# Reshaping a nanobody against a Tautonia DUF2262 protein

The starting design is a nanobody that rests mainly on the strands of its target, a DUF2262 domain-containing protein from Tautonia. Its CDR3 loop lies across target Y121, N123 and G130 and reaches W151 and G152 at the end of the chain. CDR1 and CDR2 also touch target W151, and each adds a salt bridge: binder R32 with target E23, and binder R57 with target D115.

Target sequence: MSEHEAIDDPVLGRLRWDAVRGEWVFAFTVPSGKSVRVGITPEDSRLPLEHQGLTEIRDCVSWIVINEPSIRAFIADHMFEGWKSGWYDEEIDEVITKEGFQEAISMSGVSILEDRVATLYYNDAGLFGGHAIVLSVRGRGEHFIDEPQLWG

Starting nanobody: QVQLVESGGGLVQAGGSLRLSCAASRRTFDARMMAWFRQAPGKEREFVAKIIRVGDRTTYGDSVKGRFTISRDNAEYLVYLQMDSLKPEDTAVYYCAAESVRSYGVDIDFVYYWGQGTQVTVSS

Backbone model:
Amino acid sequence: MSEHEAIDDPVLGRLRWDAVRGEWVFAFTVPSGKSVRVGITPEDSRLPLEHQGLTEIRDCVSWIVINEPSIRAFIADHMFEGWKSGWYDEEIDEVITKEGFQEAISMSGVSILEDRVATLYYNDAGLFGGHAIVLSVRGRGEHFIDEPQLWG
Amino acid sequence: QVQLVESGGGLVQAGGSLRLSCAASRRTFDARMMAWFRQAPGKEREFVAKIIRVGDRTTYGDSVKGRFTISRDNAEYLVYLQMDSLKPEDTAVYYCAAESVRSYGVDIDFVYYWGQGTQVTVSS
Repeated sequence: MSEHEAIDDPVLGRLRWDAVRGEWVFAFTVPSGKSVRVGITPEDSRLPLEHQGLTEIRDCVSWIVINEPSIRAFIADHMFEGWKSGWYDEEIDEVITKEGFQEAISMSGVSILEDRVATLYYNDAGLFGGHAIVLSVRGRGEHFIDEPQLWG
Repeated sequence: QVQLVESGGGLVQAGGSLRLSCAASRRTFDARMMAWFRQAPGKEREFVAKIIRVGDRTTYGDSVKGRFTISRDNAEYLVYLQMDSLKPEDTAVYYCAAESVRSYGVDIDFVYYWGQGTQVTVSS
């Protein structure tokens, strides 16, 4: 049985094995200074991670970091009107613009499978009752973003 | 909150088959993954099988690989554990578990749900 020693990756940084979740974990920082936790679920936990698609994972993470502002705008494009019509309560909520909505939510976590699907978890800033805003990014080179959903 | 309810347990002879079901209280299945664990008297809880929402990937514990199958029925919003070629050593309480996610403060938390369990007894 191979050991799950920590890995120092030139792109991803330091990865550690989380035995409870069965995933490799690291973090990156978005421009706002917020730390985003990333978990990578290997196809076979008995094999070294470097044999399981690290190049694709690096590509995926790099794309997410570069495009995080665009992803946040995409969420706002899809969810702001629904929030206004279904969640906004004029007696307790402040009026916000779509841009204010976009600025309030933040990426908090990423879960990656080695088949190039990344699940992105956004904190809802209280806008959706503590539900997480969740969407997937797929592809290699050209990335596709699935429609965001509320989980939890 | 999500509540998990197992069903389908019972008494079966060695070599027989049994199918467990797990239903979540919400019809829409929104957990990151669903899993089965089991616990025999005097033993620690043992991982049996899991299915991850994205791609329906499945993983099995070594002791059940090749005999048990986890599957999901999206139309019925159910997760199943098909248990074939049962042995007396499979006797245990079987638990359904789920991992989901919520916002908390400025971050997210993974939230774990457990069912109350269903007894499976395999007689020799």

Residues are numbered sequentially along each chain, not by an antibody scheme, and all substitutions are in the binder. Every structure and binding effect here is computed, and none has been measured. Each mutant is built from and compared with the current lead, initially the starting design.

## D to Q at position 30, S to Y at position 100

With Q30 and Y100, the mutant is expected to be a weaker binder. In the lead, D30 of CDR1 rests against target W151, while S100 of CDR3 only grazes target G152. The mutant has no reliable pose, so crowding by the larger side chains is only a guess. The starting design stays.

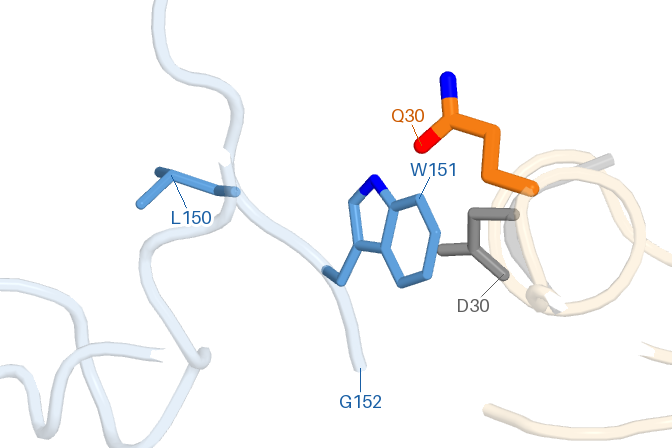
D to Q at position 30, overlaid on the earlier pose near target L150, W151 and G152, with the old side chain gray, the new one orange and the target blue. Each close-up shows one of several predicted models, with close polar atoms joined by dashes; only those that persist from model to model count as bonds in the text.

## R to V at position 102, D to Q at position 107

Placing V102 and Q107 in CDR3 gives what is expected to be a weaker binder. R102 lies against target G152 and hydrogen-bonds to the backbone of target G129, which valine's side chain cannot do. D107 binds target N123 through its backbone, so its side chain's role is unclear. The mutant's placement is uncertain, and it is dropped.

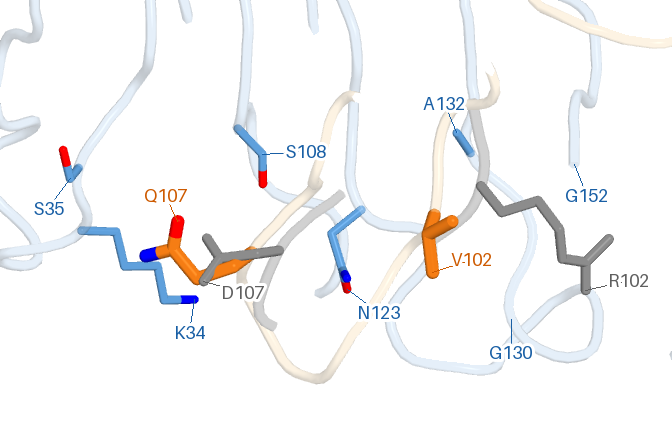
R to V at position 102 and D to Q at position 107, with target N123, G130 and G152.

## I to D at position 52, I to V at position 108

The mutant carrying D52 and V108 is expected to bind more weakly and is set aside. I52 of CDR2 brushes target T41 and L113, and I108 of CDR3 sits against target S108 and Y121. No dependable pose emerges, but a charge beside leucine or less hydrocarbon beside tyrosine could each be costly.

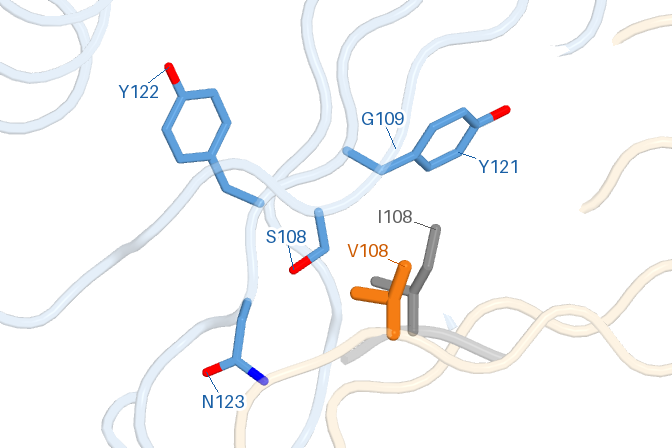
I to V at position 108, with target S108, Y121 and N123.

## R to H at position 32, R to K at position 102, D to F at position 107

Together, H32, K102 and F107 are expected to make a weaker binder. Beyond its salt bridge, R32 hydrogen-bonds to target T41 and S111. Histidine is shorter and usually neutral, lysine offers fewer hydrogen-bond donors than R102, and phenylalanine adds bulk near target N123. Without a trustworthy pose the cause stays open, and the lead is unchanged.

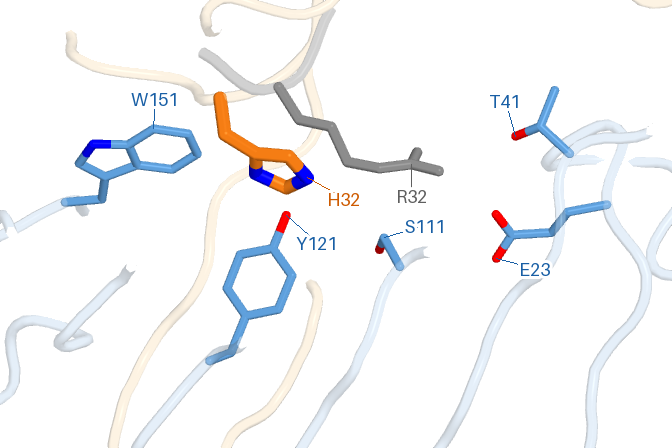
R to H at position 32, with target E23, T41 and S111.

## R to K at position 102, S to Y at position 103

Pairing K102 with Y103 is expected to weaken binding. S103 nestles against target N123 and G130 and hydrogen-bonds with target D124, H131 and G130. A tyrosine ring probably cannot fit this close polar network, although the mutant cannot be placed reliably and K102 may contribute. Neither is kept.

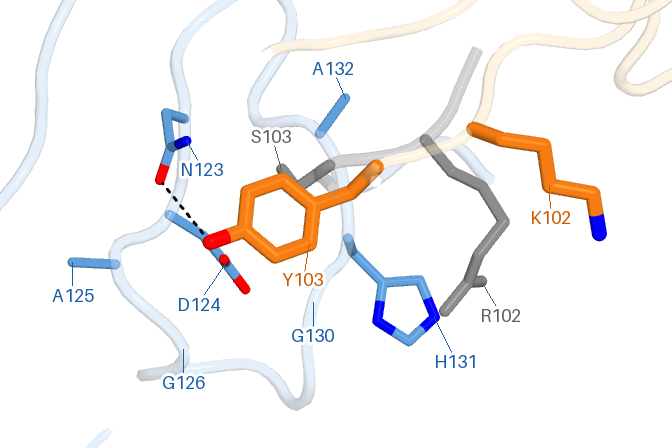
S to Y at position 103 and R to K at position 102, with target N123, D124, G130 and H131.

## D to G at position 30, S to T at position 103

With G30 and T103, a weaker binder is expected, and the lead stands. Glycine removes the side chain touching target W151. Threonine preserves the hydroxyl of S103, but its added methyl may crowd the site by target D124. The modeled pose is too uncertain to test either idea.

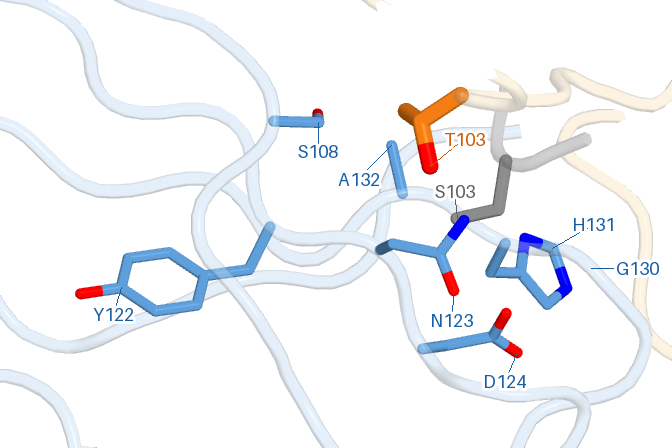
S to T at position 103, with target N123, D124 and H131.

## Y to L at position 104, G to I at position 105

L104 and I105 yield a mutant expected to be a weaker binder. Y104 only skims target N123, whereas the G105 backbone hydrogen-bonds to it. Glycine permits bends that branched isoleucine resists, so CDR3 may lose its shape, though no convincing pose confirms this. Both are discarded.

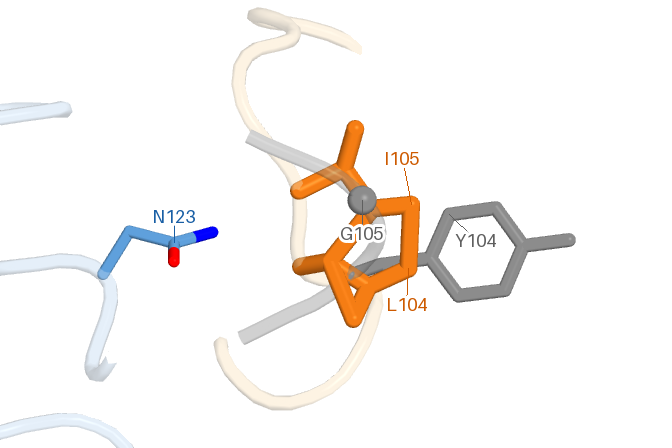
Y to L at position 104 and G to I at position 105, beside target N123.

## R to N at position 53, V to H at position 54

Putting N53 and H54 in CDR2 is expected to produce a weaker binder. R53 leans on target W151, and V54 covers the hydrophobic target residues L113 and V117. Polar histidine may suit that patch poorly, but the mutant's position is unresolved. The starting design remains the lead.

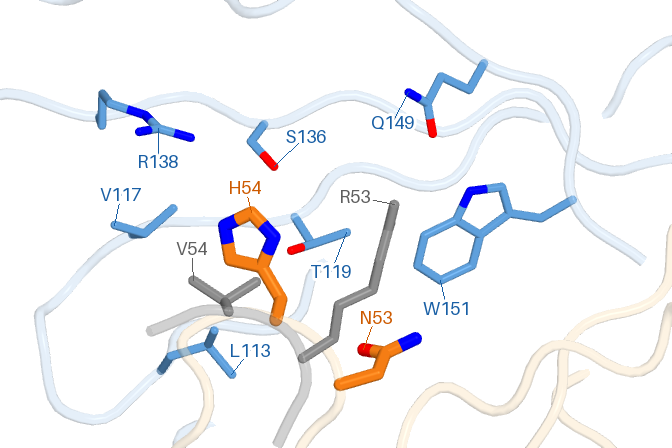
V to H at position 54 and R to N at position 53, with target L113, V117 and W151.

## R to P at position 32, V to D at position 106

The mutant with P32 and D106 is expected to be a stronger binder and becomes the current lead. Position 32 gives up its salt bridge and hydrogen bonds, and the proline ring instead lies against target W151. D106 retains the backbone hydrogen bond that V106 makes to target K34, whose positive charge may favor an acid nearby.

The whole nanobody shifts, with binder R26 releasing target G152 and binder R53 leaving target W151. The benefit may therefore lie in the new seating and cannot be assigned to either substitution alone.

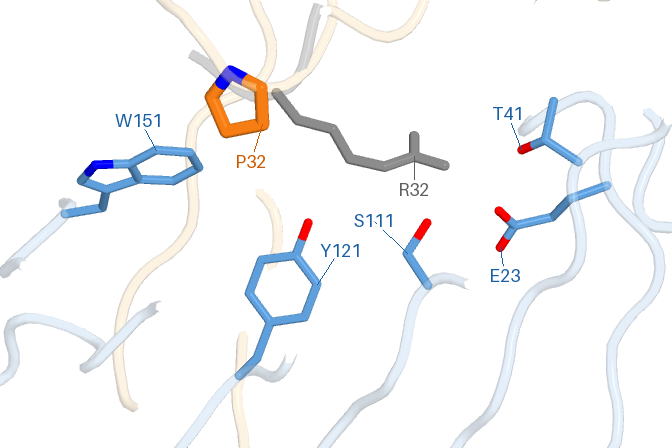
R to P at position 32, with target E23, T41, Y121 and W151.

## I to Y at position 52, R to K at position 53, R to W at position 102

Combining Y52, K53 and W102 is expected to give a stronger binder, and all are carried forward. Y52 extends the contact of I52 from target T41 to L113 as well. Position 53 makes no lasting contact as either residue. In the shifted pose R102 only brushes the target, whereas W102 lies against target G130, H131 and G152. Glycines leave backbone exposed, which plausibly suits a broad, flat ring.

Elsewhere, binder D30, V54 and T59 gain contacts with target W151, S136 and P42 respectively, while binder S103 loses its bond to target H131.

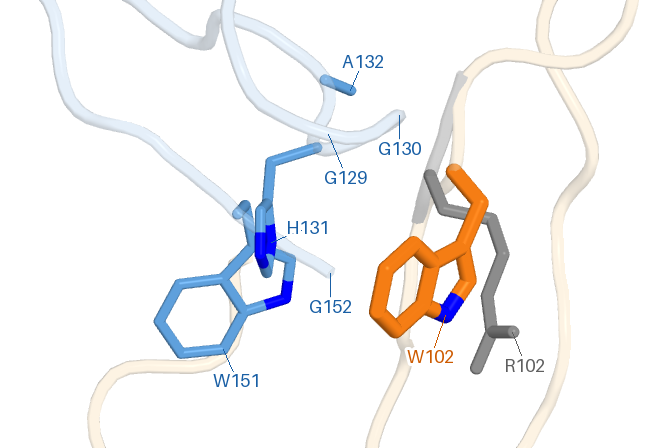
R to W at position 102, with target G130, H131 and G152.

## R to S at position 27, Y to Q at position 52, V to K at position 101

With S27, Q52 and K101, the mutant is expected to be a much weaker binder and is rejected. R27 of CDR1 touches target W151 and bonds to the backbone of target L150, while Y52 covers target T41 and L113. V101 sits among target Y121, A132 and W151, where burying lysine's charge would probably be costly. No credible pose is available to separate these effects.

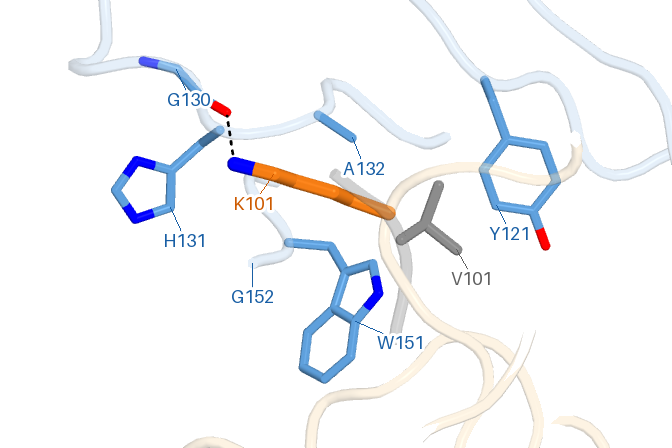
V to K at position 101, with target Y121, A132 and W151.

## Y to F at position 52, W to T at position 102

A mutant bearing F52 and T102 is expected to bind more weakly, so the lead holds. F52 still covers target T41 and L113, but T102 keeps only target G152, losing G130 and H131. This points to the missing tryptophan ring, without proving it. Binder R57 and Y60 also release target E43 and S45, and binder K65 approaches the like-charged target R46.

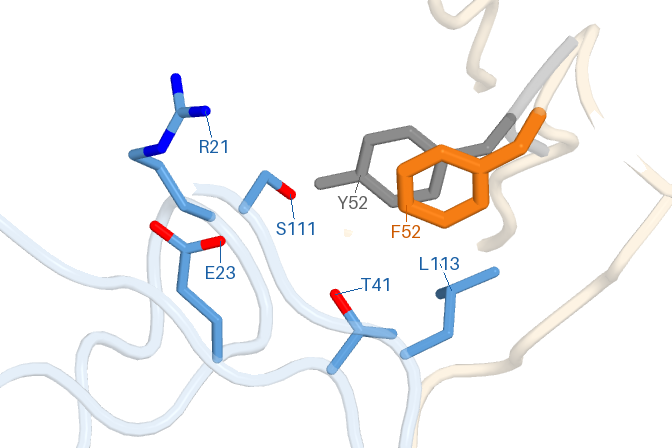
Y to F at position 52, with target T41 and L113.

## Y to G at position 52, T to I at position 59, S to F at position 100

G52, I59 and F100 are expected to make a far weaker binder, and none is retained. Glycine leaves target T41 and scarcely reaches L113. In CDR2, I59 still touches target T41 but lacks the hydroxyl for threonine's bond to the target P42 backbone. F100 gains packing against target G152 and binder S103 regains its bond to target H131, apparently too little compensation. Binder A31, V54 and E99 also lose contacts.

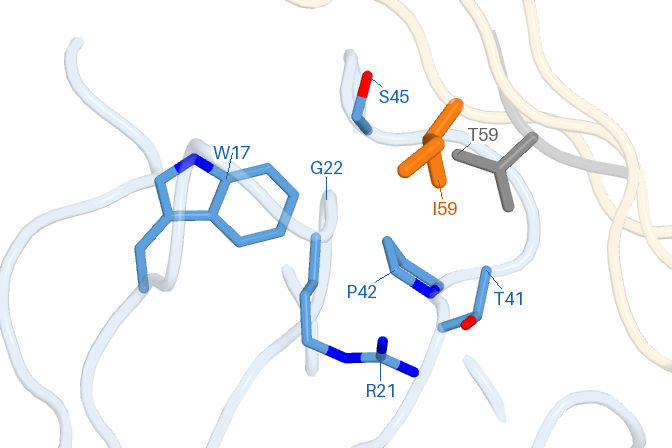
T to I at position 59, with target T41, P42 and S45.

## P to V at position 32, Y to S at position 104, I to T at position 108

Introducing V32, S104 and T108 is expected to give a much weaker binder. P32 now rests on target Y121 and W151, and valine lacks its backbone rigidity. T108 brings a smaller, polar group to target Y121, and S104 removes a ring that only grazes target N123. These are possible causes only, since the mutant finds no reliable placement. The lead is unchanged.

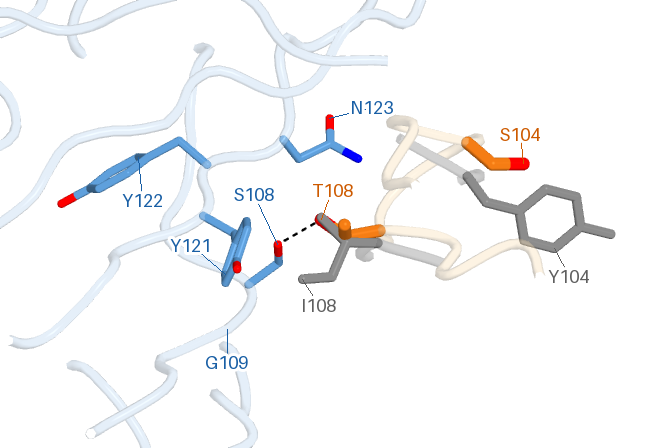
I to T at position 108 and Y to S at position 104, with target S108, Y121 and N123.

## T to R at position 59, V to L at position 111

With R59 and L111, a much stronger binder is expected, and this mutant takes the lead. R59 keeps the contact with target T41 and trades threonine's hydrogen bond for packing against target P42. Binder position 111, in CDR3, has no steady target contact before or after, though it might influence loop shape.

Binder S100 gains a bond to the target G152 backbone, while binder R57 and Y60 release target E43 and S45. These modest changes do not explain so large a predicted gain.

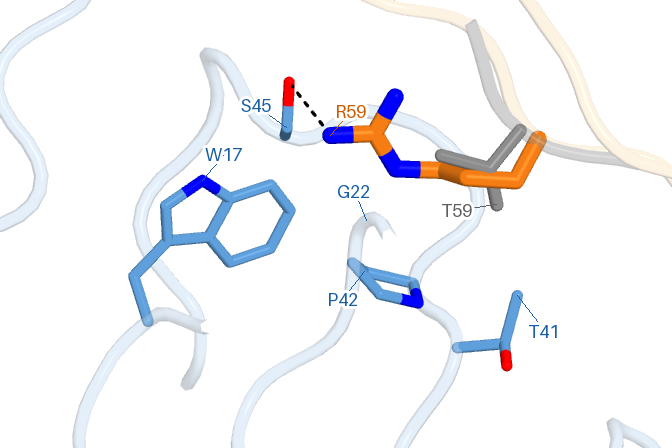
T to R at position 59, with target T41, P42 and S45.

## V to L at position 54, I to L at position 108, F to Y at position 110

Though conservative, L54, L108 and Y110 are together expected to make a far weaker binder. L54 holds target I145 but loses S136, while L108 adds target N123 to its contacts with S108 and Y121. F110 lies against target R21, R37 and Y121, but Y110 loses R37 and only brushes the others, perhaps because its hydroxyl displaces the ring. Binder S100 and V101 lose their bonds to target G152, and binder D30 leaves target W151. The mutant is dropped.

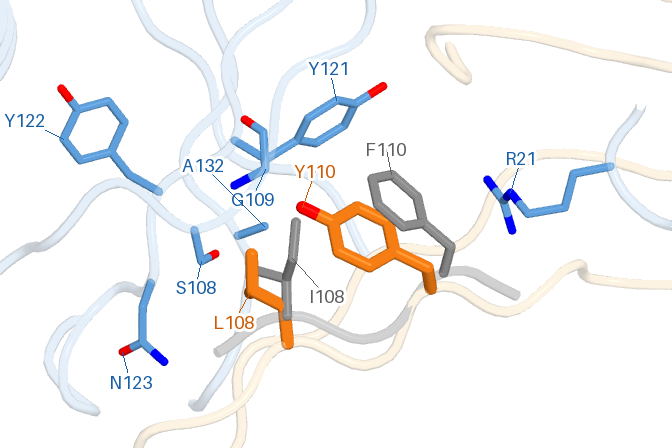
I to L at position 108 and F to Y at position 110, with target R21, S108 and Y121.

## M to F at position 33, I to V at position 108

The F33 and V108 mutant is expected to be a weaker binder and is not kept. In CDR1, F33 presses against target R21, which M33 only grazes. The shorter V108 retains target S108 but loses Y121, suggesting that isoleucine's reach matters. Binder D106 gains a backbone bond to target S108, while binder V101 loses its bond to target G152.

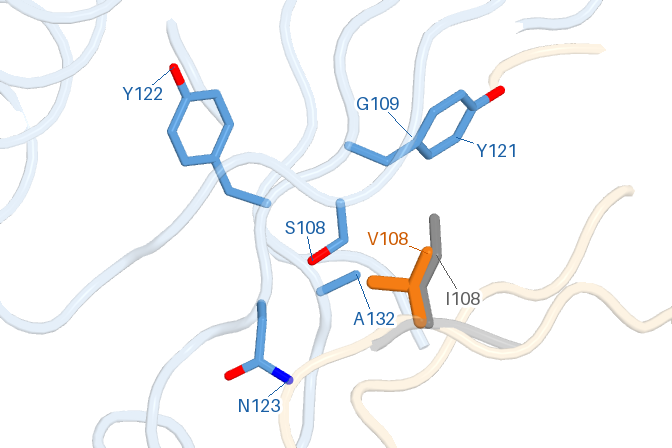
I to V at position 108, with target S108 and Y121.

## W to F at position 102, D to F at position 107

Phenylalanines at 102 and 107 are expected to give a much weaker binder. F102 loses target H131 and barely reaches G130 and G152, suggesting that a single ring is too small. F107 preserves the backbone bond to target N123. Binder R57, R59 and S103 gain contacts, but binder D30 leaves target W151, and framework F37 and F47 leave target V20 and G22. The lead stays.

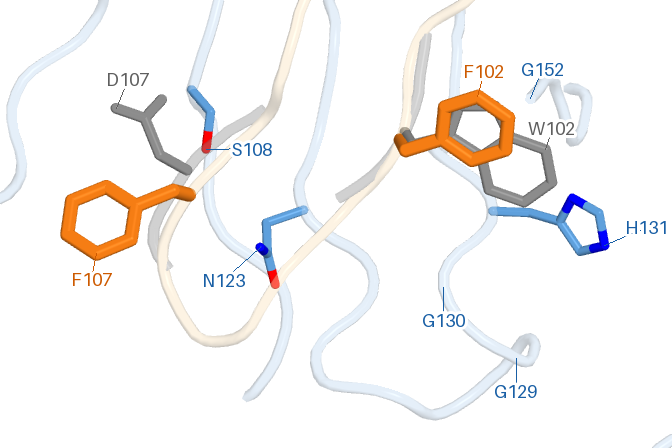
W to F at position 102 and D to F at position 107, with target N123, G130, H131 and G152.

## The resulting design

The best design carries P32, Y52, K53, R59, W102, D106 and L111. It is expected to be a much stronger binder than the start, and its interface is modeled with confidence.

Final nanobody: QVQLVESGGGLVQAGGSLRLSCAASRRTFDAPMMAWFRQAPGKEREFVAKIYKVGDRTRYGDSVKGRFTISRDNAEYLVYLQMDSLKPEDTAVYYCAAESVWSYGDDIDFLYYWGQGTQVTVSS

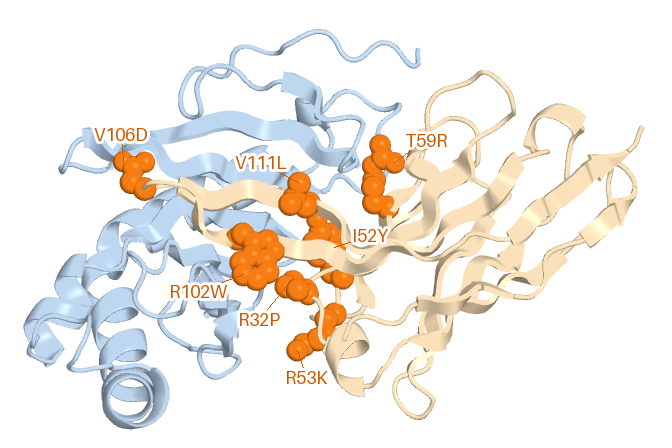
The whole final complex, with the target pale blue, the binder pale orange and side chains that differ from the start as orange spheres.

## What this target wants from a binder

The predictions favor compact nonpolar side chains around target Y121 and W151, supplied by binder A31, P32, V101 and I108, with F110 alongside. They favor tryptophan at binder 102 over target G130, H131 and G152. Small S103 and flexible G105 follow, in a stretch of CDR3 that hydrogen-bonds to target N123, D124 and G130, largely through its backbone.

In CDR2, the favored binder residues are aromatic Y52 against target L113, small hydrophobic V54 against target S136 and I145, and long R59 along target T41 and P42. Complementary charges complete the modeled interface: binder K50 with target E23, binder R57 with target E114 and D115, binder K65 with target D44, and binder E99 with target R21.

The predictions disfavor mutants that shrink binder Y52 or W102, enlarge S103 or G105, put charge at 101, replace I108 or add a hydroxyl to F110. Because every substitution is tested alongside others, these are preferences inferred from combinations, and the individual contributions remain uncertain.